User: The target is DNA primase from Pseudomonadota, possibly a single domain of it.

Target sequence: MNKSVNRFKSGFNAALLPSAAQYYRKQGLILKGGGEWKSAICPFHPDTKPSLRLRLDSGSFKCMACGAHGGDIVAFHMKRYNLDFVSAVKELGAWRHG

Starting minibinder: DSYRERFRLIIEVLDAYLGGRLSRRQLIRILRELRNSDSSDMFEMFLSLIEQYERNPEEIDREEFRNILRYFLKRIPFDPDELEELIEEELRR

The predicted pose of the binder on its target:
Amino acid sequence: MNKSVNRFKSGFNAALLPSAAQYYRKQGLILKGGGEWKSAICPFHPDTKPSLRLRLDSGSFKCMACGAHGGDIVAFHMKRYNLDFVSAVKELGAWRHG
Amino acid sequence: DSYRERFRLIIEVLDAYLGGRLSRRQLIRILRELRNSDSSDMFEMFLSLIEQYERNPEEIDREEFRNILRYFLKRIPFDPDELEELIEEELRR
């Protein structure tokens, strides 16, 4: 009923995002390579070669075949599942609940 | 001082937009001038957020929009003198 004094507000909190390494492994991507850029089969187009390059530190990704790219896992999640920003961060667990 | 100046300018842009001194189009133009070719996904995320804020302000209020935009702007490197010039130019339009 009276919740007006509660300062805990739902909303985006970047500190709740999973690490890029945790995220990409949970996406079912088979990561290859020992450098900063890993390779995987791209989920954004019909792909039989590991055309996707991604970084486990930043979450940056780009596909050398279809051109899909982004700077972090939120961008990846939005693109893979056709979600807007708020929906994506809720699925990623970065939406604090009050 | 340099970090504090960049933070002040980020807040100034957000407050100008939220307070009606910058239109949606002017905000987008400033953000577009700050990005480089490698940040096009960030720009698409900005557009999505702005549309979501304007369409459904009950889900994203002004403070949440500010929080999310601050997250994006901190990730874009920029020269504070350049941003200040862009803000002044847009306010003259």

Model: Every structure and every effect on binding described here comes from computational prediction, not from measurement.

User: The first trial pairs Glu64Thr, in the binder's helix 4, with Ile76Met, in a loop. What happens?

Model: The pair is predicted to improve binding, and this design becomes the template for further substitutions. Glu64 packs against target Gly11 and Trp95 and hydrogen-bonds to the Phe12 backbone. The shorter threonine bonds to the target's Ser10 backbone instead and packs against Gly11, Phe12 and Trp95. Binder Glu63 also gains a salt bridge to target Lys9, though a few contacts elsewhere lapse. Position 76 has no steady contact either way, so a snugger threonine is a plausible cause, but neither substitution is tested alone.

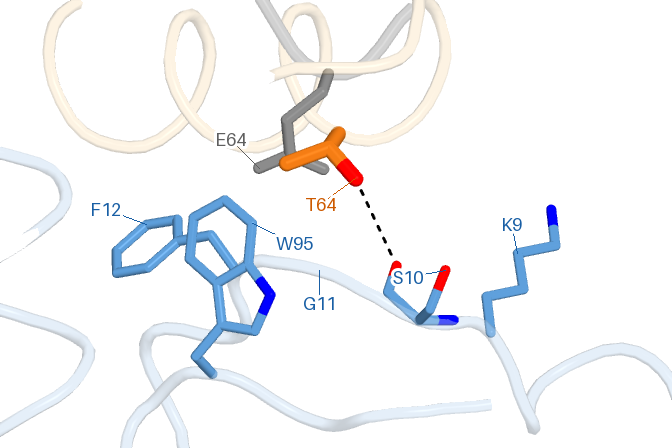
Glu64Thr beside target Ser10, Gly11, Phe12 and Trp95, with the old side chain gray, the new one orange and target residues blue. Dashes in these pictures mark polar contacts in a single prediction; the discussion ignores those that don't recur across predictions.

User: What about Gln52Ser, in helix 3?

Model: It is expected to enhance affinity greatly and joins the template. Gln52 hydrogen-bonds to target Asp84 and rests on Val86, while serine only grazes them. However, binder Ser48 gains a hydrogen bond to the target's Phe85 backbone, and binder Met45 packs against target Val74. A smaller residue may let helix 3 settle more closely.

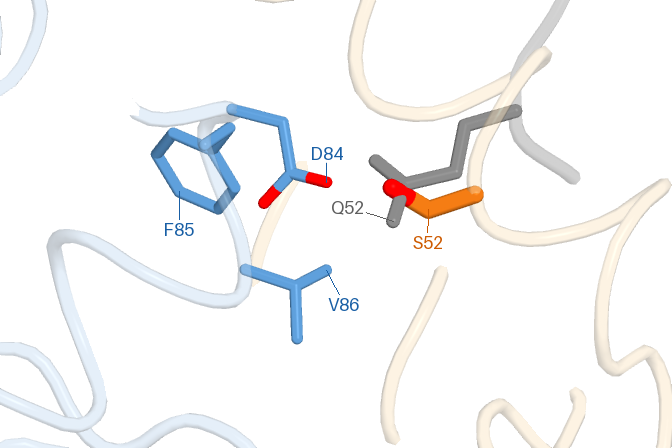
Gln52Ser with target Asp84, Phe85 and Val86.

User: And Met45Gln, in the same helix?

Model: Predicted binding is essentially unchanged, so the template keeps methionine. Met45 lies on a hydrophobic patch formed by target Val74, Ala75, Met78 and Phe85. Glutamine retains Met78 and Phe85 and adds a hydrogen bond to target Asp72, which may offset the lost packing.

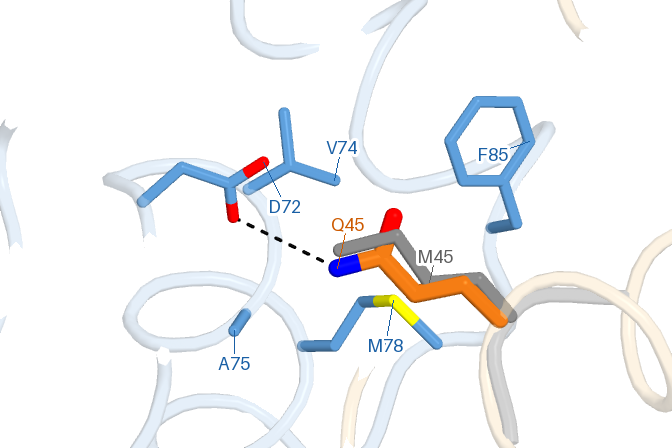
Met45Gln with target Asp72, Val74, Ala75, Met78 and Phe85.

User: How does Leu49Gly, a turn further along, fare?

Model: It is predicted to impair binding severely and is dropped. Leu49 only brushes target Val86, and glycine only brushes Phe85, so direct contacts explain little. Glycine favors helices poorly and leaves a gap, which may weaken the binder's own structure.

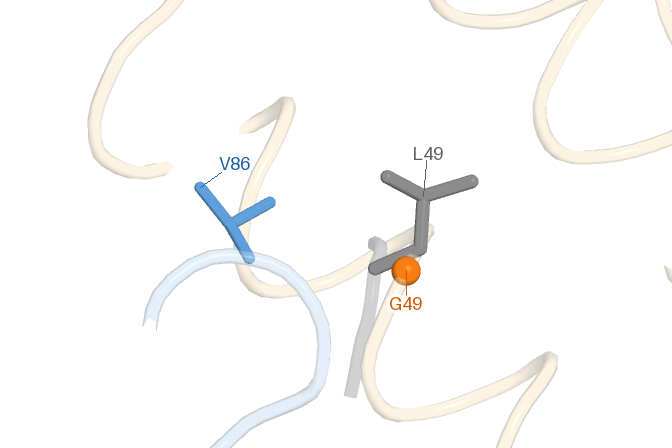
Leu49Gly near target Val86.

User: What do Asp41Ser in helix 3 and Arg62Pro in helix 4 do together?

Model: They are expected to reduce affinity sharply, and neither is kept. Asp41 packs against target Gly70 and Ala75 and hydrogen-bonds to the Gly71 backbone, despite lying near the like-charged Asp72. Serine keeps the bond but loses the packing. Position 62 has no steady target contact, though proline could disturb its helix.

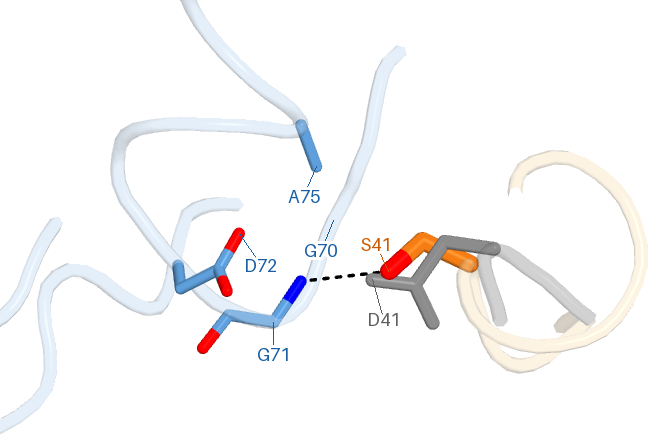
Asp41Ser with target Gly70, Gly71, Asp72 and Ala75.

User: Suppose Ser40His and Met45Gln in helix 3 are combined with Glu63Asp in helix 4?

Model: This set is predicted to diminish binding, so the template stands. Histidine loses Ser40's light touch on target His69, Gln45 again trades packing for a bond to target Asp72, and Asp63 forms a salt bridge with target Lys9, which Glu63 now only skims. Since Met45Gln alone is neutral, the other substitutions or the combination probably account for the decline.

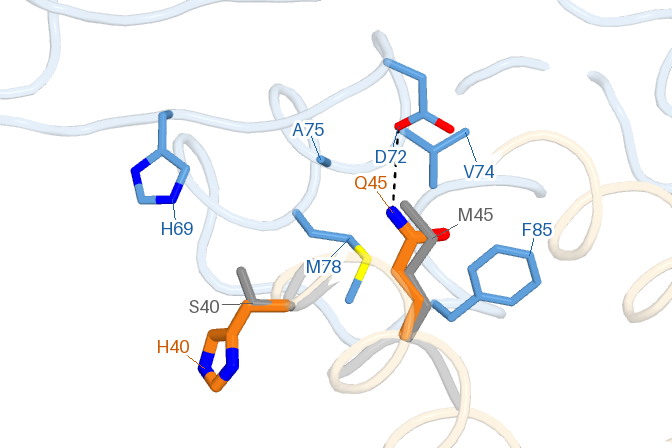
Met45Gln and Ser40His with target His69, Asp72, Val74, Ala75, Met78 and Phe85.

User: What is the effect of Phe72Ala, in helix 4?

Model: Predicted affinity falls steeply, and it is not adopted. The binder's Phe72 packs against target Phe85, which alanine cannot reach. Binder Met45 also loses target Ala75 and Met78, suggesting that the ring supports the neighboring hydrophobic contacts too.

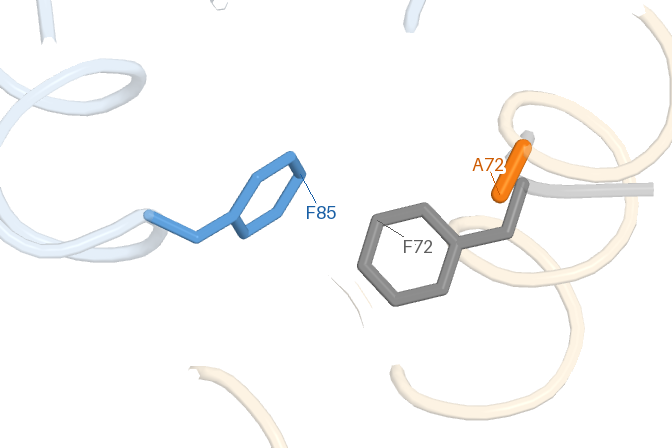
Phe72Ala opposite target Phe85.

User: And Phe72Lys?

Model: This is also predicted to impair binding greatly, so phenylalanine stays. Lysine forms a salt bridge with target Asp72 but gives up Phe85, and binder Met45 loses target Val74, Ala75 and Met78. A charge pair apparently cannot replace the ring's packing.

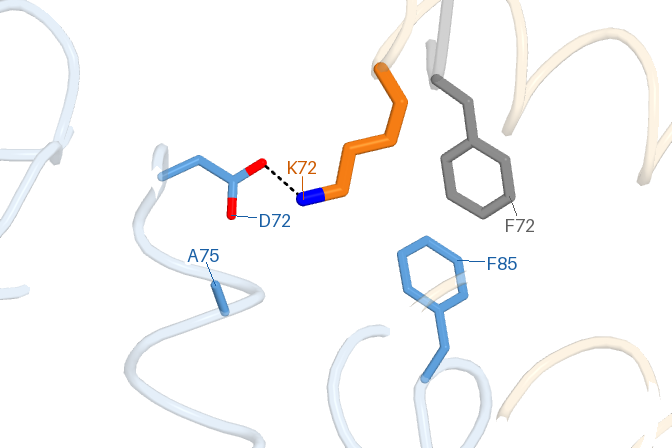
Phe72Lys with target Asp72, Ala75 and Phe85.

User: What about Asp61Phe, in the loop before helix 4?

Model: It is expected to reduce affinity substantially and is set aside. Asp61 pairs with target Lys9 in the starting design but has no steady contact in the template, whereas phenylalanine packs against Lys9. That added contact doesn't explain the loss. Aspartate often stabilizes the start of a helix, and that role may matter here.

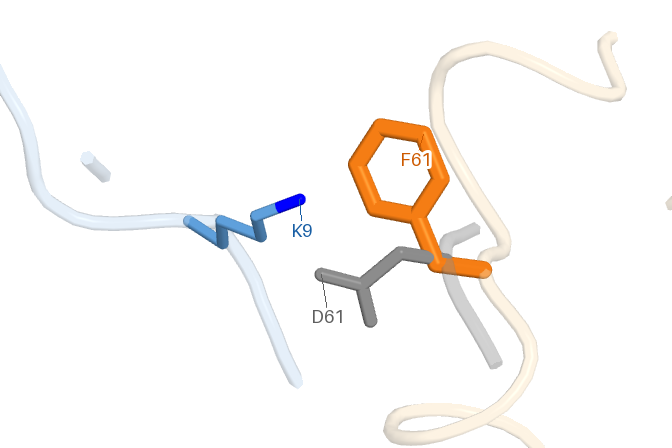
Asp61Phe beside target Lys9.

User: What does Asp41Ser do alone?

Model: By itself it is predicted to diminish binding strongly, so aspartate remains. Ser41 makes no steady target contact here, and binder Met45 slips off target Ala75. Aspartate's fit against the target's Gly70, Gly71 and Ala75 seems to outweigh any repulsion from Asp72. The earlier pair therefore needs no proline to explain its loss.

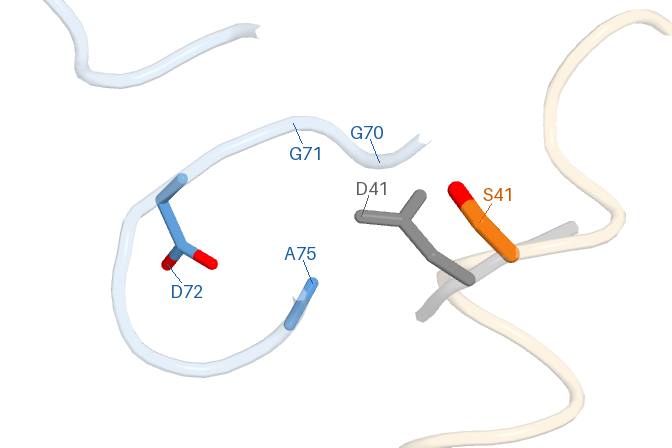
Asp41Ser with target Gly70, Gly71, Asp72 and Ala75.

User: How about Glu44Asp with Met45Gln, both in helix 3?

Model: Affinity is expected to stay about level, and the template is unchanged. Neither acid at position 44 makes steady contact. Gln45 holds target Met78 and Phe85, this time without bonding to Asp72, so that bond seems unnecessary for glutamine to be tolerated.

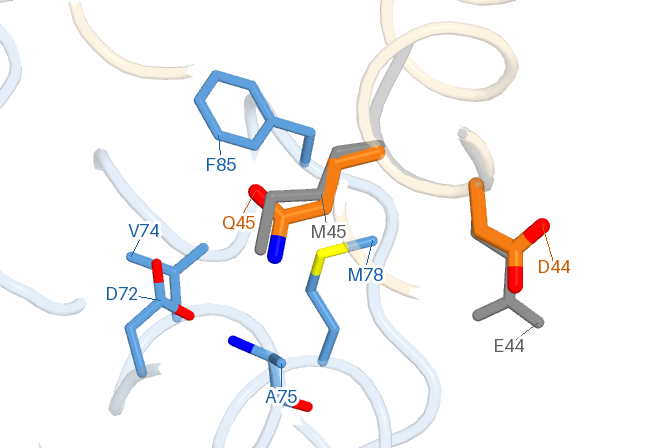
Met45Gln and Glu44Asp with target Asp72, Val74, Ala75, Met78 and Phe85.

User: What comes of Ile11Leu in helix 1, Arg35Lys in helix 2 and Asp38Tyr in the following loop?

Model: Together they are predicted to boost binding, and all three enter the template. None of these positions touches the target steadily before or after, so contacts don't explain the gain. An effect on the binder's fold is possible, but no single substitution can be credited.

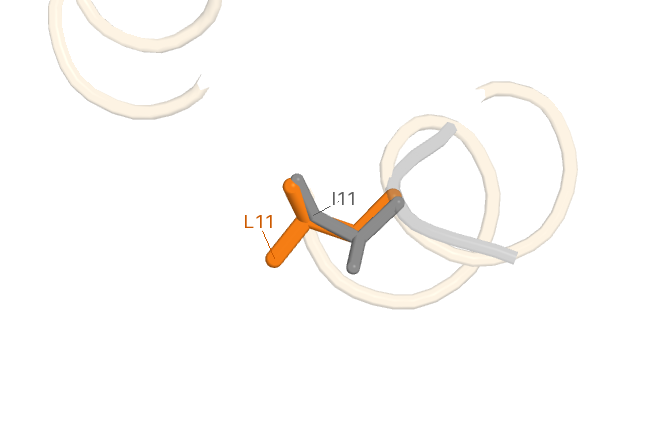
Ile11Leu, with no target residue close enough to be drawn.

User: And Arg55Met in helix 3 with Phe72Leu?

Model: A large drop in affinity is predicted, and both are discarded. Methionine loses Arg55's salt bridge to target Asp84, while leucine hardly reaches target Phe85. Either could be responsible, although the result agrees with the other replacements of the binder's Phe72.

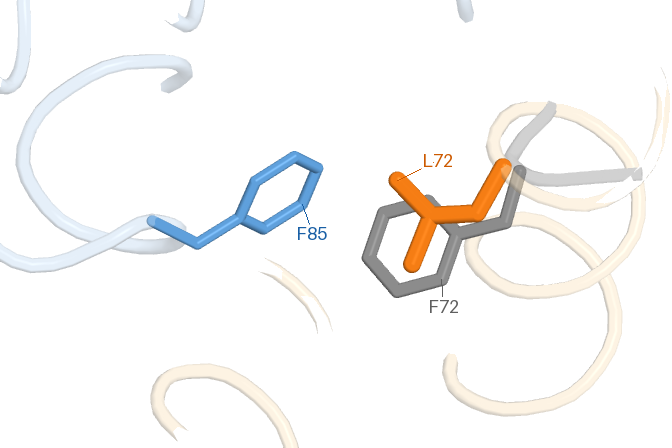
Phe72Leu opposite target Phe85.

User: What about Ser39Asp, in the loop before helix 3, with Asn67Ala in helix 4?

Model: The pair is predicted to leave binding much as it is and is not carried forward. Position 39 stays clear of the target. Alanine packs against target Phe12, which Asn67 only grazes, with no evident net benefit.

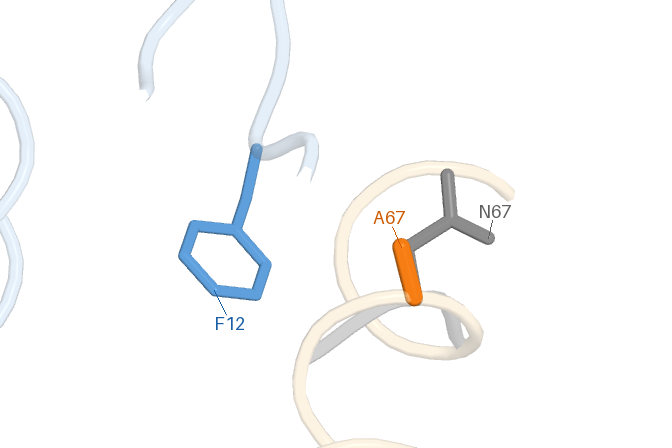
Asn67Ala beside target Phe12.

User: And if Asn67Ala comes with Tyr3Pro in helix 1 and Ile87Ala in helix 5?

Model: That combination is expected to reduce affinity greatly, so the template holds. Ala67 only skims target Phe12, and positions 3 and 87 make no steady target contact. Yet the binder shifts, with Ser40 losing its hydrogen bond to target His69 and Asp41 losing target Gly70 and Gly71. As Ala67 is tolerated in the previous trial, the proline or the loss of isoleucine's bulk may be unsettling the fold.

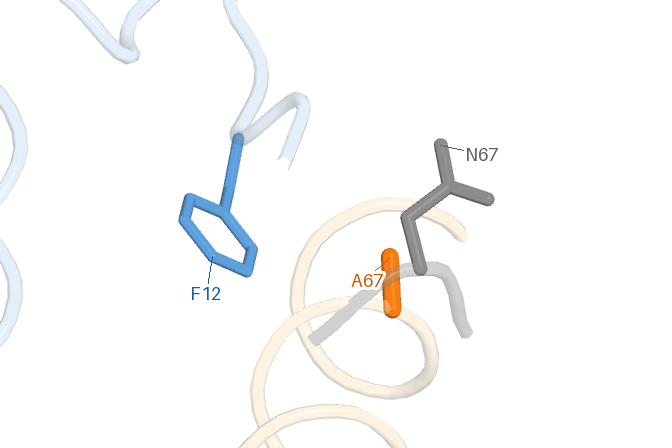
Asn67Ala beside target Phe12.

User: What happens when Asp41Ser and Met45Gln are combined?

Model: They are predicted to impair binding heavily and are left out. Ser41 retains only packing on target Gly70, while Gln45 bonds to target Asp72 and packs only on Met78. The single substitutions point to Asp41Ser as the main cause. In every variant carrying it, position 41 loses its packing on target Ala75.

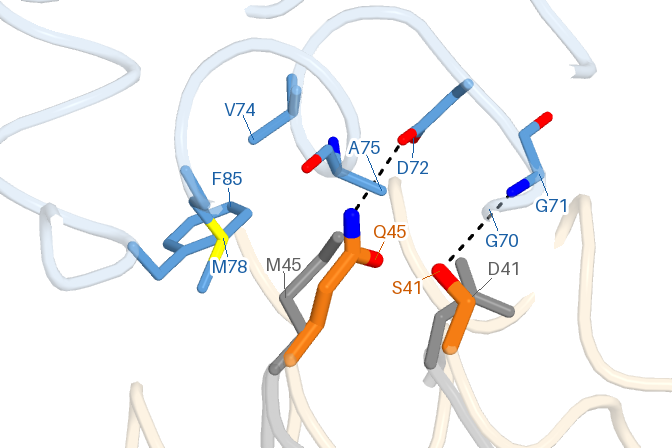
Met45Gln and Asp41Ser with target Gly70, Gly71, Asp72, Val74, Ala75, Met78 and Phe85.

User: How do Glu44Gln and Ser48Asn in helix 3 fare with Glu59Leu in the next loop?

Model: They are expected to diminish binding drastically, and none is retained. In the template, Glu44 has no steady contact, Ser48 bonds to the target's Phe85 backbone, and Glu59 forms a salt bridge with target Lys90. The variant has no reliable predicted placement, so its contacts are unknown. Asparagine may crowd the backbone, and leucine cannot pair with lysine, but these effects aren't separated.

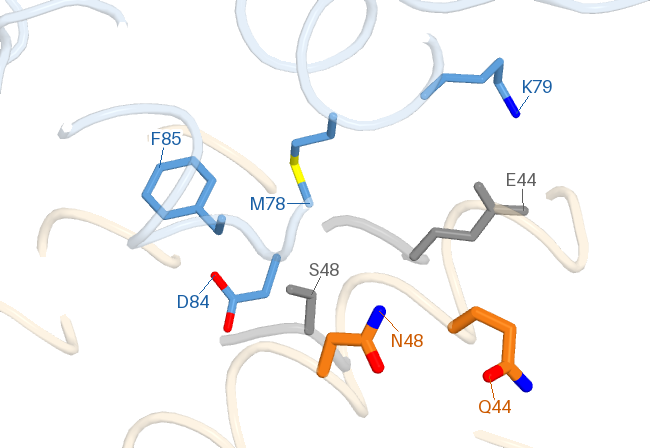
Ser48Asn and Glu44Gln with target Met78, Lys79, Asp84 and Phe85.

User: What about Tyr71Arg, in helix 4?

Model: It is predicted to impair binding severely, so tyrosine stays. Tyr71 packs against target Phe12, Ala14, Leu17, Val74 and Phe85 and hydrogen-bonds to Asp72. With arginine, the binder cannot be placed with confidence. A flexible, charged side chain probably suits this hydrophobic pocket poorly, even with an acid nearby.

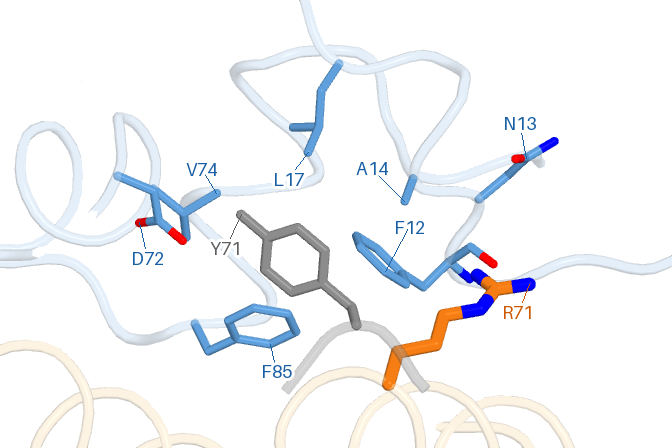
Tyr71Arg, laid onto the template's pose, with target Phe12, Ala14, Leu17, Asp72, Val74 and Phe85.

User: Which design comes out best, and what does this target want?

Model: The best is the template carrying Ile11Leu, Arg35Lys, Asp38Tyr, Gln52Ser, Glu64Thr and Ile76Met. It has a confidently modelled interface and is predicted to bind far better than the starting design.

Final sequence: DSYRERFRLILEVLDAYLGGRLSRRQLIRILRELKNSYSSDMFEMFLSLIESYERNPEEIDRETFRNILRYFLKRMPFDPDELEELIEEELRR

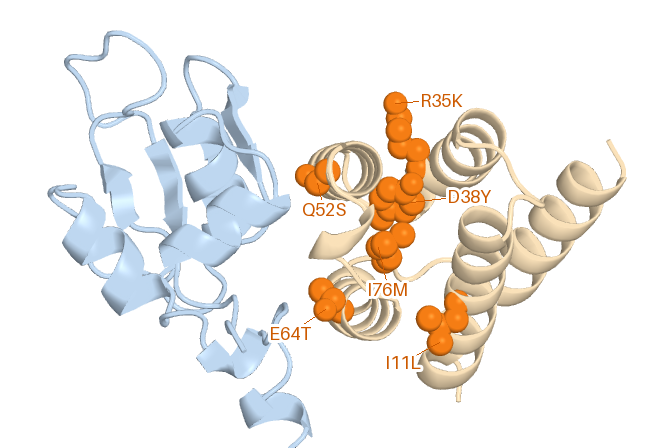
The whole final complex, with the target pale blue, the binder pale orange and side chains that differ from the start as orange spheres.

The predictions favor a hydrophobic center on binder helices 3 and 4, with aromatic Tyr71 and Phe72, joined by Ile68 and Met45, covering the target surface around Phe12, Val74 and Phe85. Position 45 also tolerates glutamine.

Around that center, they favor aspartate at 41 against target Gly70, Gly71 and Ala75, and a small serine at 52, which bonds to target Asp84 in the final model. Binder Ser48 and Thr64 bond to the target backbone, while Arg55, Glu59 and Arg75 pair with target Asp84, Lys90 and Asp72, respectively, though none of these five is tested alone.

They disfavor trading either central aromatic for a positive charge, shrinking Phe72 or Asp41, and placing glycine at 49 or phenylalanine at 61. Both variants with a new helical proline also fare poorly, though each carries other substitutions. An added contact is no guarantee of better predicted binding, and residues that scarcely meet the target can still matter.